Side-chain swaps in a nanobody modelled against UPF0235 protein GOHSU_12_00540

Target, the Actinomycetes UPF0235 protein GOHSU_12_00540: MAAAPQQIAVTVKPNSKKGPLVQTGPDGALTVYVREPATEGKANKAVGVLLAEHFGVPKSAVVLVGGATSRLKRFRIR

Starting binder, a 124-residue nanobody: QVQLVESGGGLVQAGGSLTLSCVASGRTSSIITVGWFRQAPGKEREFVAAINLYIGTTNYADSVKGRFTISRDDAKNTVYLQMNSLKPEETAVYYCAARVGGGGVYREEYYDYWGQGTQVTVSS

In silico complex, binder last:
């Protein structure tokens, strides 16, 4: 198949009753819904867990590489 | 919106080798897992092998471990199944399948896209 992309774009929706949910959009972009609030890293931890499950990889393979203060984040899966 | 095409099937003597190819086209950027399944006459379709396209992890059915190898060529949008030391009971239609997701690779119901299959016949 085509090579896995170097980075993936992820939109995070904290405080969402839709969560936990990962939605795949066009071009492989993801929207991740988590029930956790954005505060104290709770949403970020929940996002990491969901992405690891979605990609079938250890959580340590999920690395945030951009957009730390934004709902639009970029991840590398290694 | 994803199409998978298998090739490389055919007739081979027991103990022989064969390489299957699966070429993907369409909107392939969301695919995380590619798997091979097979269905012998009168039997249910069964898992053979899978590869995670992100980290390269491979999984094999116990019956094929050590004899089959799944691999990929990213430049050609192709996943391969190298089958060595083939046995007559491995006569089957072999299917390529793709999943938007990791994990659960053994379960055919988790795969989103399927090829039409390629026949492999292993003679005694």
């Amino acid at each position: 198949m085509a090579a896995a992309p170097q980075q993936i774009a992820v939109t995070v929706k904290p405080n969402s009753k839709k969560g936990p949910l990962v939605q795949t959009g066009p071009d492989g972009a993801l929207t991740v819904y988590v029930r956790e609030p954005a505060t104290e890293g709770k949403a970020n931890k929940a996002v990491g867990v969901l992405l690891a499950e979605h990609f079938g990889v250890p959580k340590s393979a999920v690395v945030l590489v951009g957009g730390a203060t934004s709902r639009l984040k970029r991840f590398r899966i290694r | 919106q994803v199409q998978l095409v298998e090739s490389g099937g055919g007739l081979v003597q027991a103990g022989g080798s064969l390489t299957l190819s699966c070429v993907a086209s369409g909107r392939t950027s969301s695919i995380i897992t590619v798997g091979w399944f097979r269905q012998a006459p009168g039997k249910e379709r069964e898992f053979v092998a899978a590869i995670n396209l992100y980290i390269g992890t491979t999984n094999y059915a116990d019956s094929v471990k050590g004899r089959f190898t799944i691999s990929r060529d990213d430049a050609k949008n192709t996943v391969y199944l190298q089958m060595n030391s083939l046995k007559p009971e491995e006569t089957a239609v072999y299917y390529c399948a793709a999943r938007v997701g990791g994990g659960g690779v053994y379960r055919e119901e988790y795969y989103d896209y399927w090829g039409q299959g390629t026949q492999v016949t292993v003679s005694s």

The site comprised the target's N-terminal residues M1 to P5, a stretch around T24 to G28, a helix end and loop around H54 to V57, and the C-terminal I77 and R78. The nanobody met it with framework residues and all three binding loops (CDR1 to CDR3). Numbering is sequential along each chain and follows no antibody scheme. All structures were computed, and effects on binding were judged by a model's score for the interface, with nothing measured. Every swap was made in the binder.

The first candidate was I55T+G101I. In CDR2, I55 had packed against target V57 and R78, while G101 in CDR3 had grazed target H54. The pair was predicted to diminish binding sharply, and no reliable complex emerged. Threonine may have offered V57 too little nonpolar surface, though either swap could have been responsible.

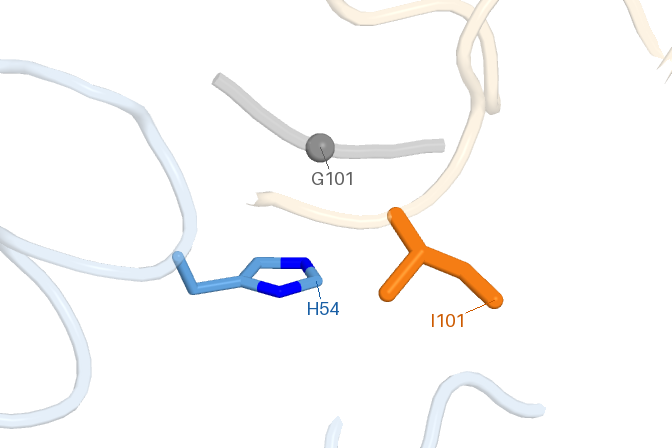
G101I overlaid on the earlier pose near target H54, with the old side chain gray, the new one orange and target residues blue. Here and below, any dashes link polar atoms that lie close in one sampled model; only those that persist from model to model count as bonds in the text.

Y54M+G101P changed the same glycine along with Y54, a CDR2 residue that lay against target A4, P5, F55 and I77. By the score, this candidate was far inferior to the starting design, and its placement was uncertain. Methionine lacks the flat ring that spanned this hydrophobic patch, and proline restricts the backbone, so both were plausible causes.

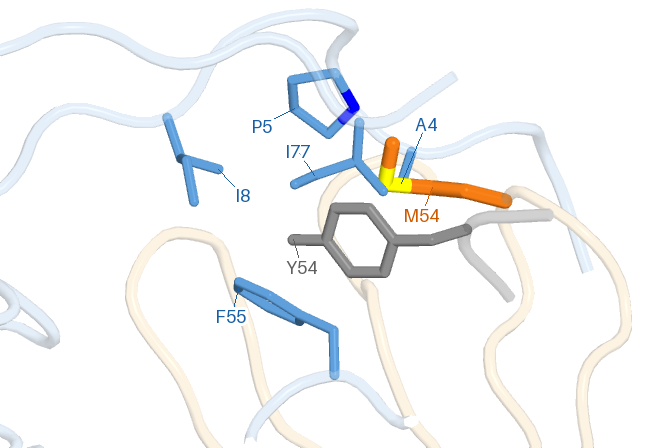
Y54M with target A4, P5, I8, F55 and I77.

R99S+G103R altered CDR3, where R99 had no stable contact and G103 only brushed target G56. A large boost in binding was predicted, and this became the best design so far. S99 remained out of contact, but R103 packed against target E53, an acidic neighbor suited to arginine. Elsewhere, binder R27 gained a salt bridge to target D27, binder S29 packed against that aspartate, and binder V100 gained a backbone hydrogen bond to target H54. The benefit may therefore have come partly from a resettling of the loops.

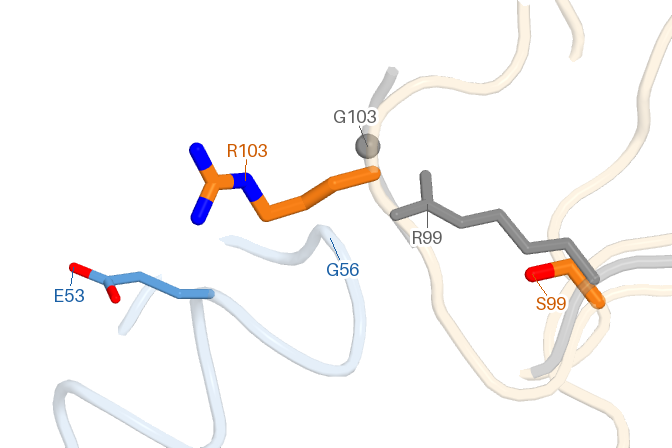
G103R and R99S with target E53 and G56.

In T28G+I31L+R103S, the CDR1 swaps replaced T28, which skimmed target A2, and I31, which had no lasting contact, while the third removed the arginine beside target E53. The candidate scored as far inferior and could not be placed with confidence. Loss of the arginine's reach and charge was a likely factor, and glycine may also have loosened CDR1.

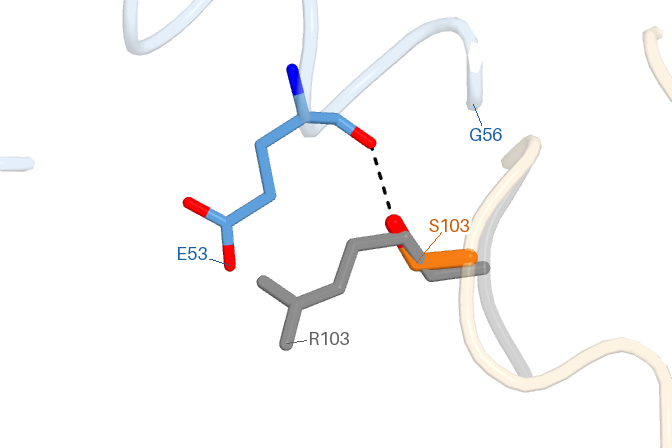
R103S with target E53 and G56.

I55E+G102F replaced the isoleucine on target V57 and R78 and a CDR3 glycine whose backbone was hydrogen-bonded to that of target H54. Predicted binding diminished greatly, with no dependable pose. Glutamate might have complemented R78 but would have suited V57 poorly, and a phenyl ring may have crowded the close approach of the two backbones.

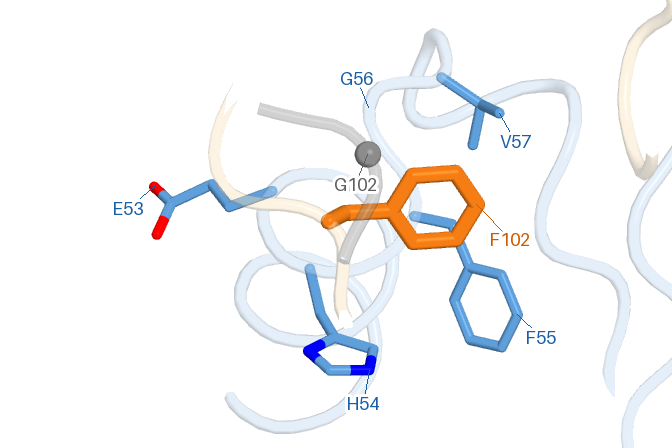
G102F overlaid on the earlier pose with target E53 to V57.

I32T+L53I involved two hydrophobic contacts, CDR1 I32 on target H54 and F55, and CDR2 L53 on target M1. The score marked it as greatly inferior, and the model found no convincing arrangement. A hydroxyl beside F55, or altered branching beside M1, may have spoiled the fit.

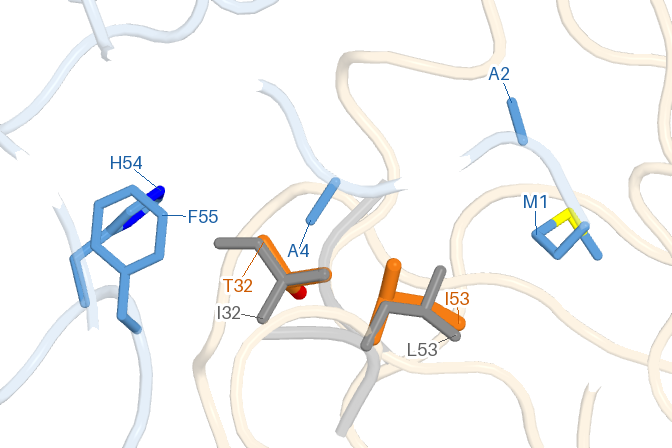
I32T and L53I overlaid on the earlier pose with target M1, A2, A4, H54 and F55.

Y54F+I55H+R103D changed the tyrosine, whose patch by now included target I8, together with the residues lying on target V57 and R78 and on target E53. These swaps were predicted to diminish binding severely and left the pose unresolved. Aspartate would have put a negative charge near E53, so the result did not show whether the tyrosine hydroxyl mattered.

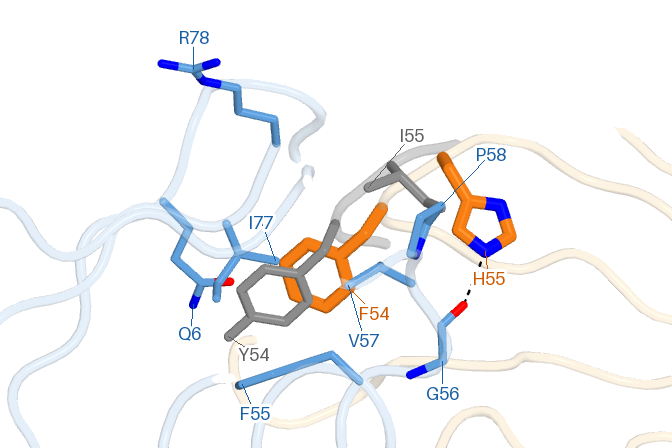
Y54F and I55H with target Q6, F55 to P58, I77 and R78.

S30D+L53A replaced a CDR1 serine in marginal contact with target T24 and G28, and the leucine on target M1. It was far inferior by the score, with no trustworthy complex. Alanine probably covered too little of the methionine, although the added charge may have contributed.

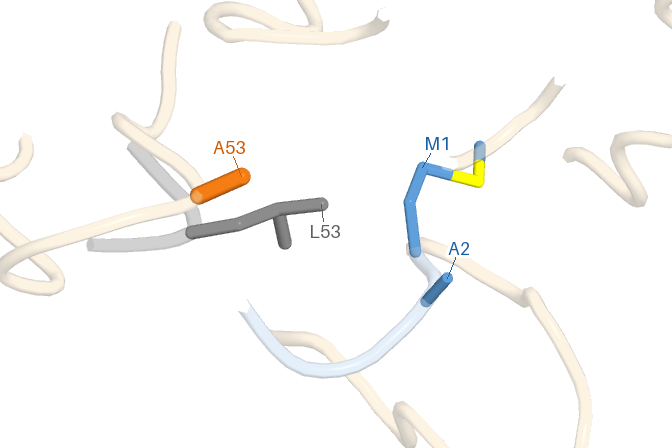
L53A with target M1 and A2.

S29A+I32V trimmed two CDR1 residues. S29 had packed on target D27 and hydrogen-bonded to the backbone of target D27 and G28, and I32 had rested on target H54 and F55. The candidate was superior by the score and became the best design so far. A29 kept only the packing on D27, and V32 only that on F55, so the contacts did not explain the gain. Valine has nearly the shape of the threonine tried earlier, which hinted that position 32 preferred a nonpolar group.

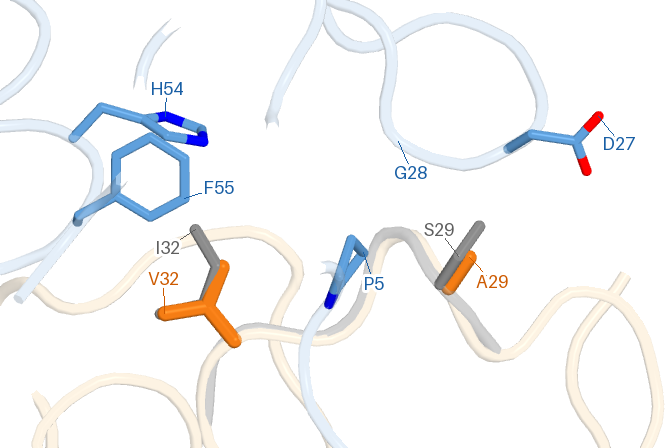
S29A and I32V with target P5, D27, G28, H54 and F55.

V34H+G101P exchanged a CDR1 valine packed on target M1 and the glycine at the edge of target H54. The model predicted much diminished binding and gave no firm pose. The larger, polar histidine may have fitted poorly around M1, while proline again could have distorted CDR3.

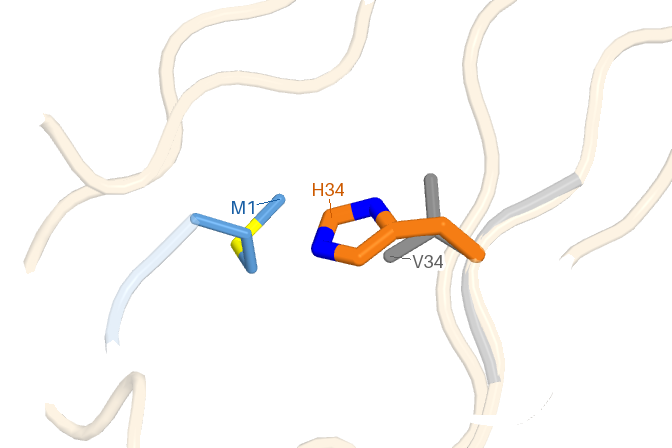
V34H overlaid on the earlier pose with target M1.

In I31L+L53Y+R103K, I31 had grazed target M1, L53 had packed on it, and R103 at this stage lay only loosely against target E53, H54 and G56. The candidate was inferior by the score. K103 kept the same light contacts, but neither L31 nor Y53 held a stable one, and binder framework T78 lost its backbone hydrogen bond to M1. A weakened hold on the target's N-terminus was the likeliest explanation.

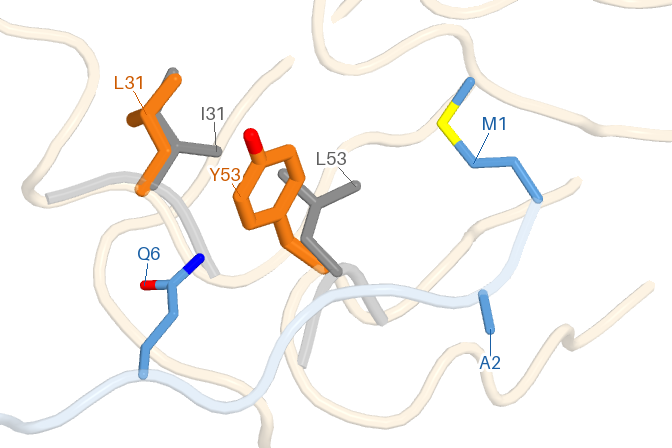
L53Y and I31L with target M1, A2 and Q6.

V34T+N52D kept the shapes of the valine on target M1 and of a CDR2 asparagine hydrogen-bonded to the backbone of target F55. Binding was predicted to diminish steeply, and no credible complex formed. Aspartate ordinarily cannot donate a hydrogen bond to a backbone carbonyl as asparagine can, and threonine would have brought polarity next to the methionine.

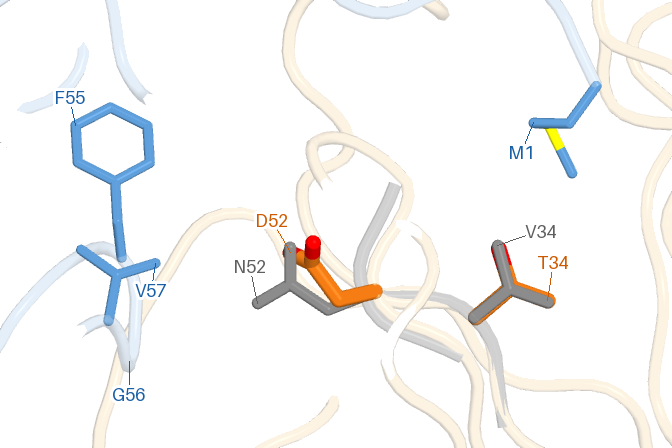
N52D and V34T overlaid on the earlier pose with target M1, F55, G56 and V57.

Y54P+I55V+G102L altered the tyrosine on the target's hydrophobic patch, the isoleucine on target V57 and R78, and the glycine bonded to target H54. The score rated it far inferior, and its position was undetermined. Reduced packing in CDR2 and added bulk in CDR3 could each have accounted for this.

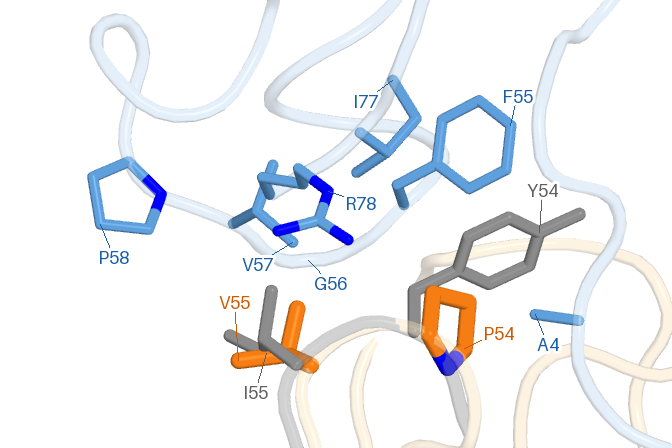
Y54P and I55V overlaid on the earlier pose with target A4, F55 to P58, I77 and R78.

R27D+Y54R replaced a CDR1 arginine, by then only brushing target P26 and D27, and the same tyrosine. A large drop in binding was predicted, without a reliable pose. The swaps would have set an acid near target D27 and a charge on the nonpolar patch, both probably unfavorable.

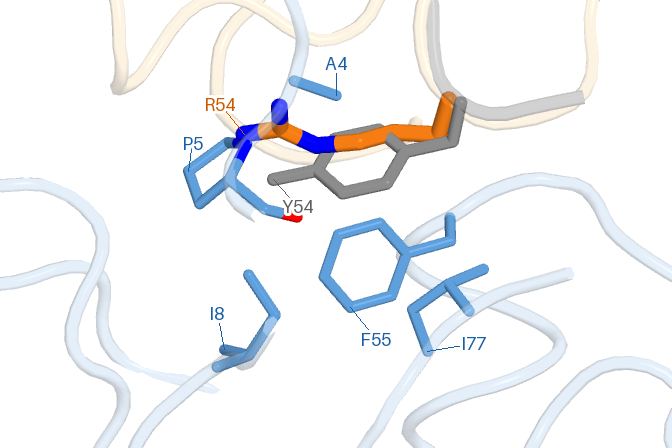
Y54R overlaid on the earlier pose with target A4, P5, I8, F55 and I77.

T28L+T57R+G101T changed one residue in each loop. T28 had skimmed target A2, T57 had no persistent contact, and G101 had grazed target H54. The combination was predicted to boost binding and was carried forward as the best design so far. R57 hydrogen-bonded to the backbone of target G56, and T101 to that of target H54. L28 lightly touched target M1 and A2, and binder framework D74 gained packing on M1. The two new bonds probably helped, since a helix end can expose carbonyls to donors, which the isoleucine and proline side chains tried at 101 lacked.

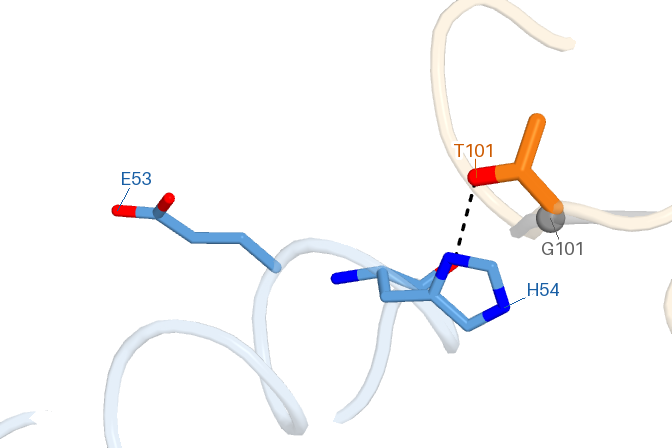
G101T with target E53 and H54.

S30L+G102D replaced the serine near target T24 and G28 and the glycine paired with the backbone of target H54. This candidate was far inferior by the score and had no well-defined pose. Like phenylalanine and leucine before it, aspartate may have found no room at 102, although none of the three was tested alone.

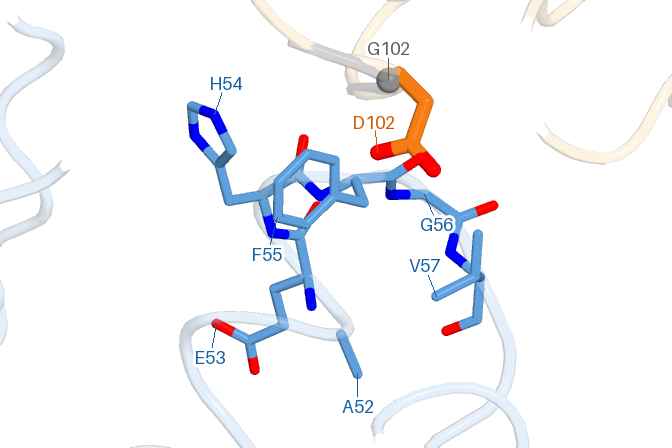
G102D overlaid on the earlier pose with target A52 to V57.

L53M+Y54V+R57S changed the CDR2 residues that met target M1, the hydrophobic patch and the backbone of target G56, respectively. Predicted binding was greatly diminished. M53 still packed on M1, but V54 reached only target F55 and I77, losing A4, P5 and I8. S57 made no stable contact, and binder D74 lost its packing on target A2. The shorter side chains at 54 and 57 apparently could not span the same distances.

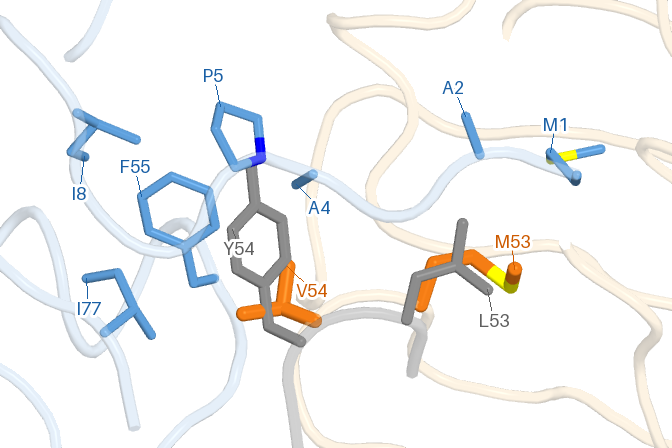
Y54V and L53M with target M1, A2, A4, P5, I8, F55 and I77.

V32K+Y54L replaced two residues that both packed on target F55, the tyrosine also covering target A4, P5, I8 and I77. The score placed it as far inferior, with no confidently modelled complex. Lysine would have brought charge to a nonpolar contact, and leucine may have covered less than the ring did.

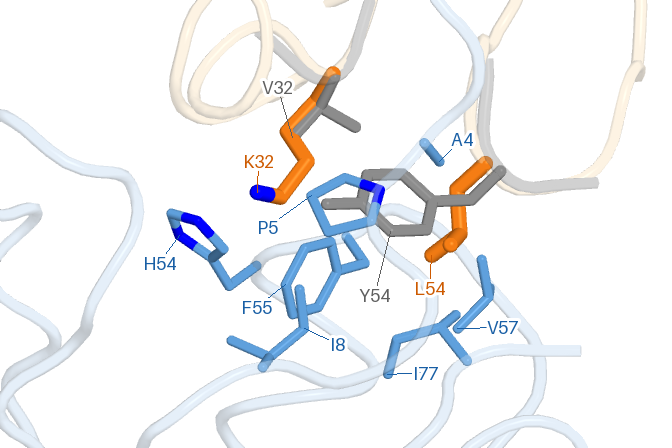
Y54L and V32K overlaid on the earlier pose with target A4, P5, I8, H54, F55, V57 and I77.

The best design overall carried T28L+S29A+I32V+T57R+R99S+G101T+G103R. It was far superior to the starting design by the score, and its interface was predicted with confidence.

Its sequence was: QVQLVESGGGLVQAGGSLTLSCVASGRLASIVTVGWFRQAPGKEREFVAAINLYIGRTNYADSVKGRFTISRDDAKNTVYLQMNSLKPEETAVYYCAASVTGRGVYREEYYDYWGQGTQVTVSS

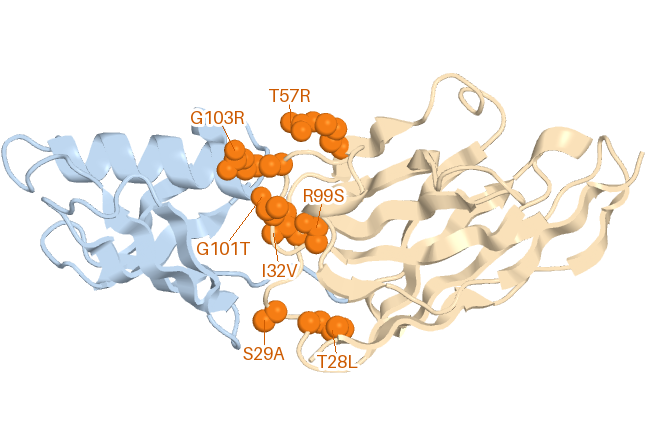
The final complex, with the target pale blue, the binder pale orange and side chains that differ from the start as orange spheres.

Because swaps were always combined, preferences at single positions remain inferences. The predictions favored a nonpolar enclosure for target M1, formed by binder A24, V34, L53 and V79, with framework D73 and T78 bonding to its backbone. They also favored a broad aromatic side chain, Y54, across target A4, P5, I8, F55 and I77, supported by hydrophobic V32 on target F55 and I55 on target V57. A small A29 sufficed beside target D27.

Along the target's helix end, the predictions favored hydrogen bonds to the backbone, from binder N52 to F55, R57 to G56, and T101 and G102 to H54, which the backbone of V100 also engaged. A long, positive R103 suited target E53. The changes to avoid, on this computed evidence, were replacing Y54, I55, N52 or L53, adding any bulk at G102, introducing polarity at 32 or 34, and placing acids near target D27 or E53.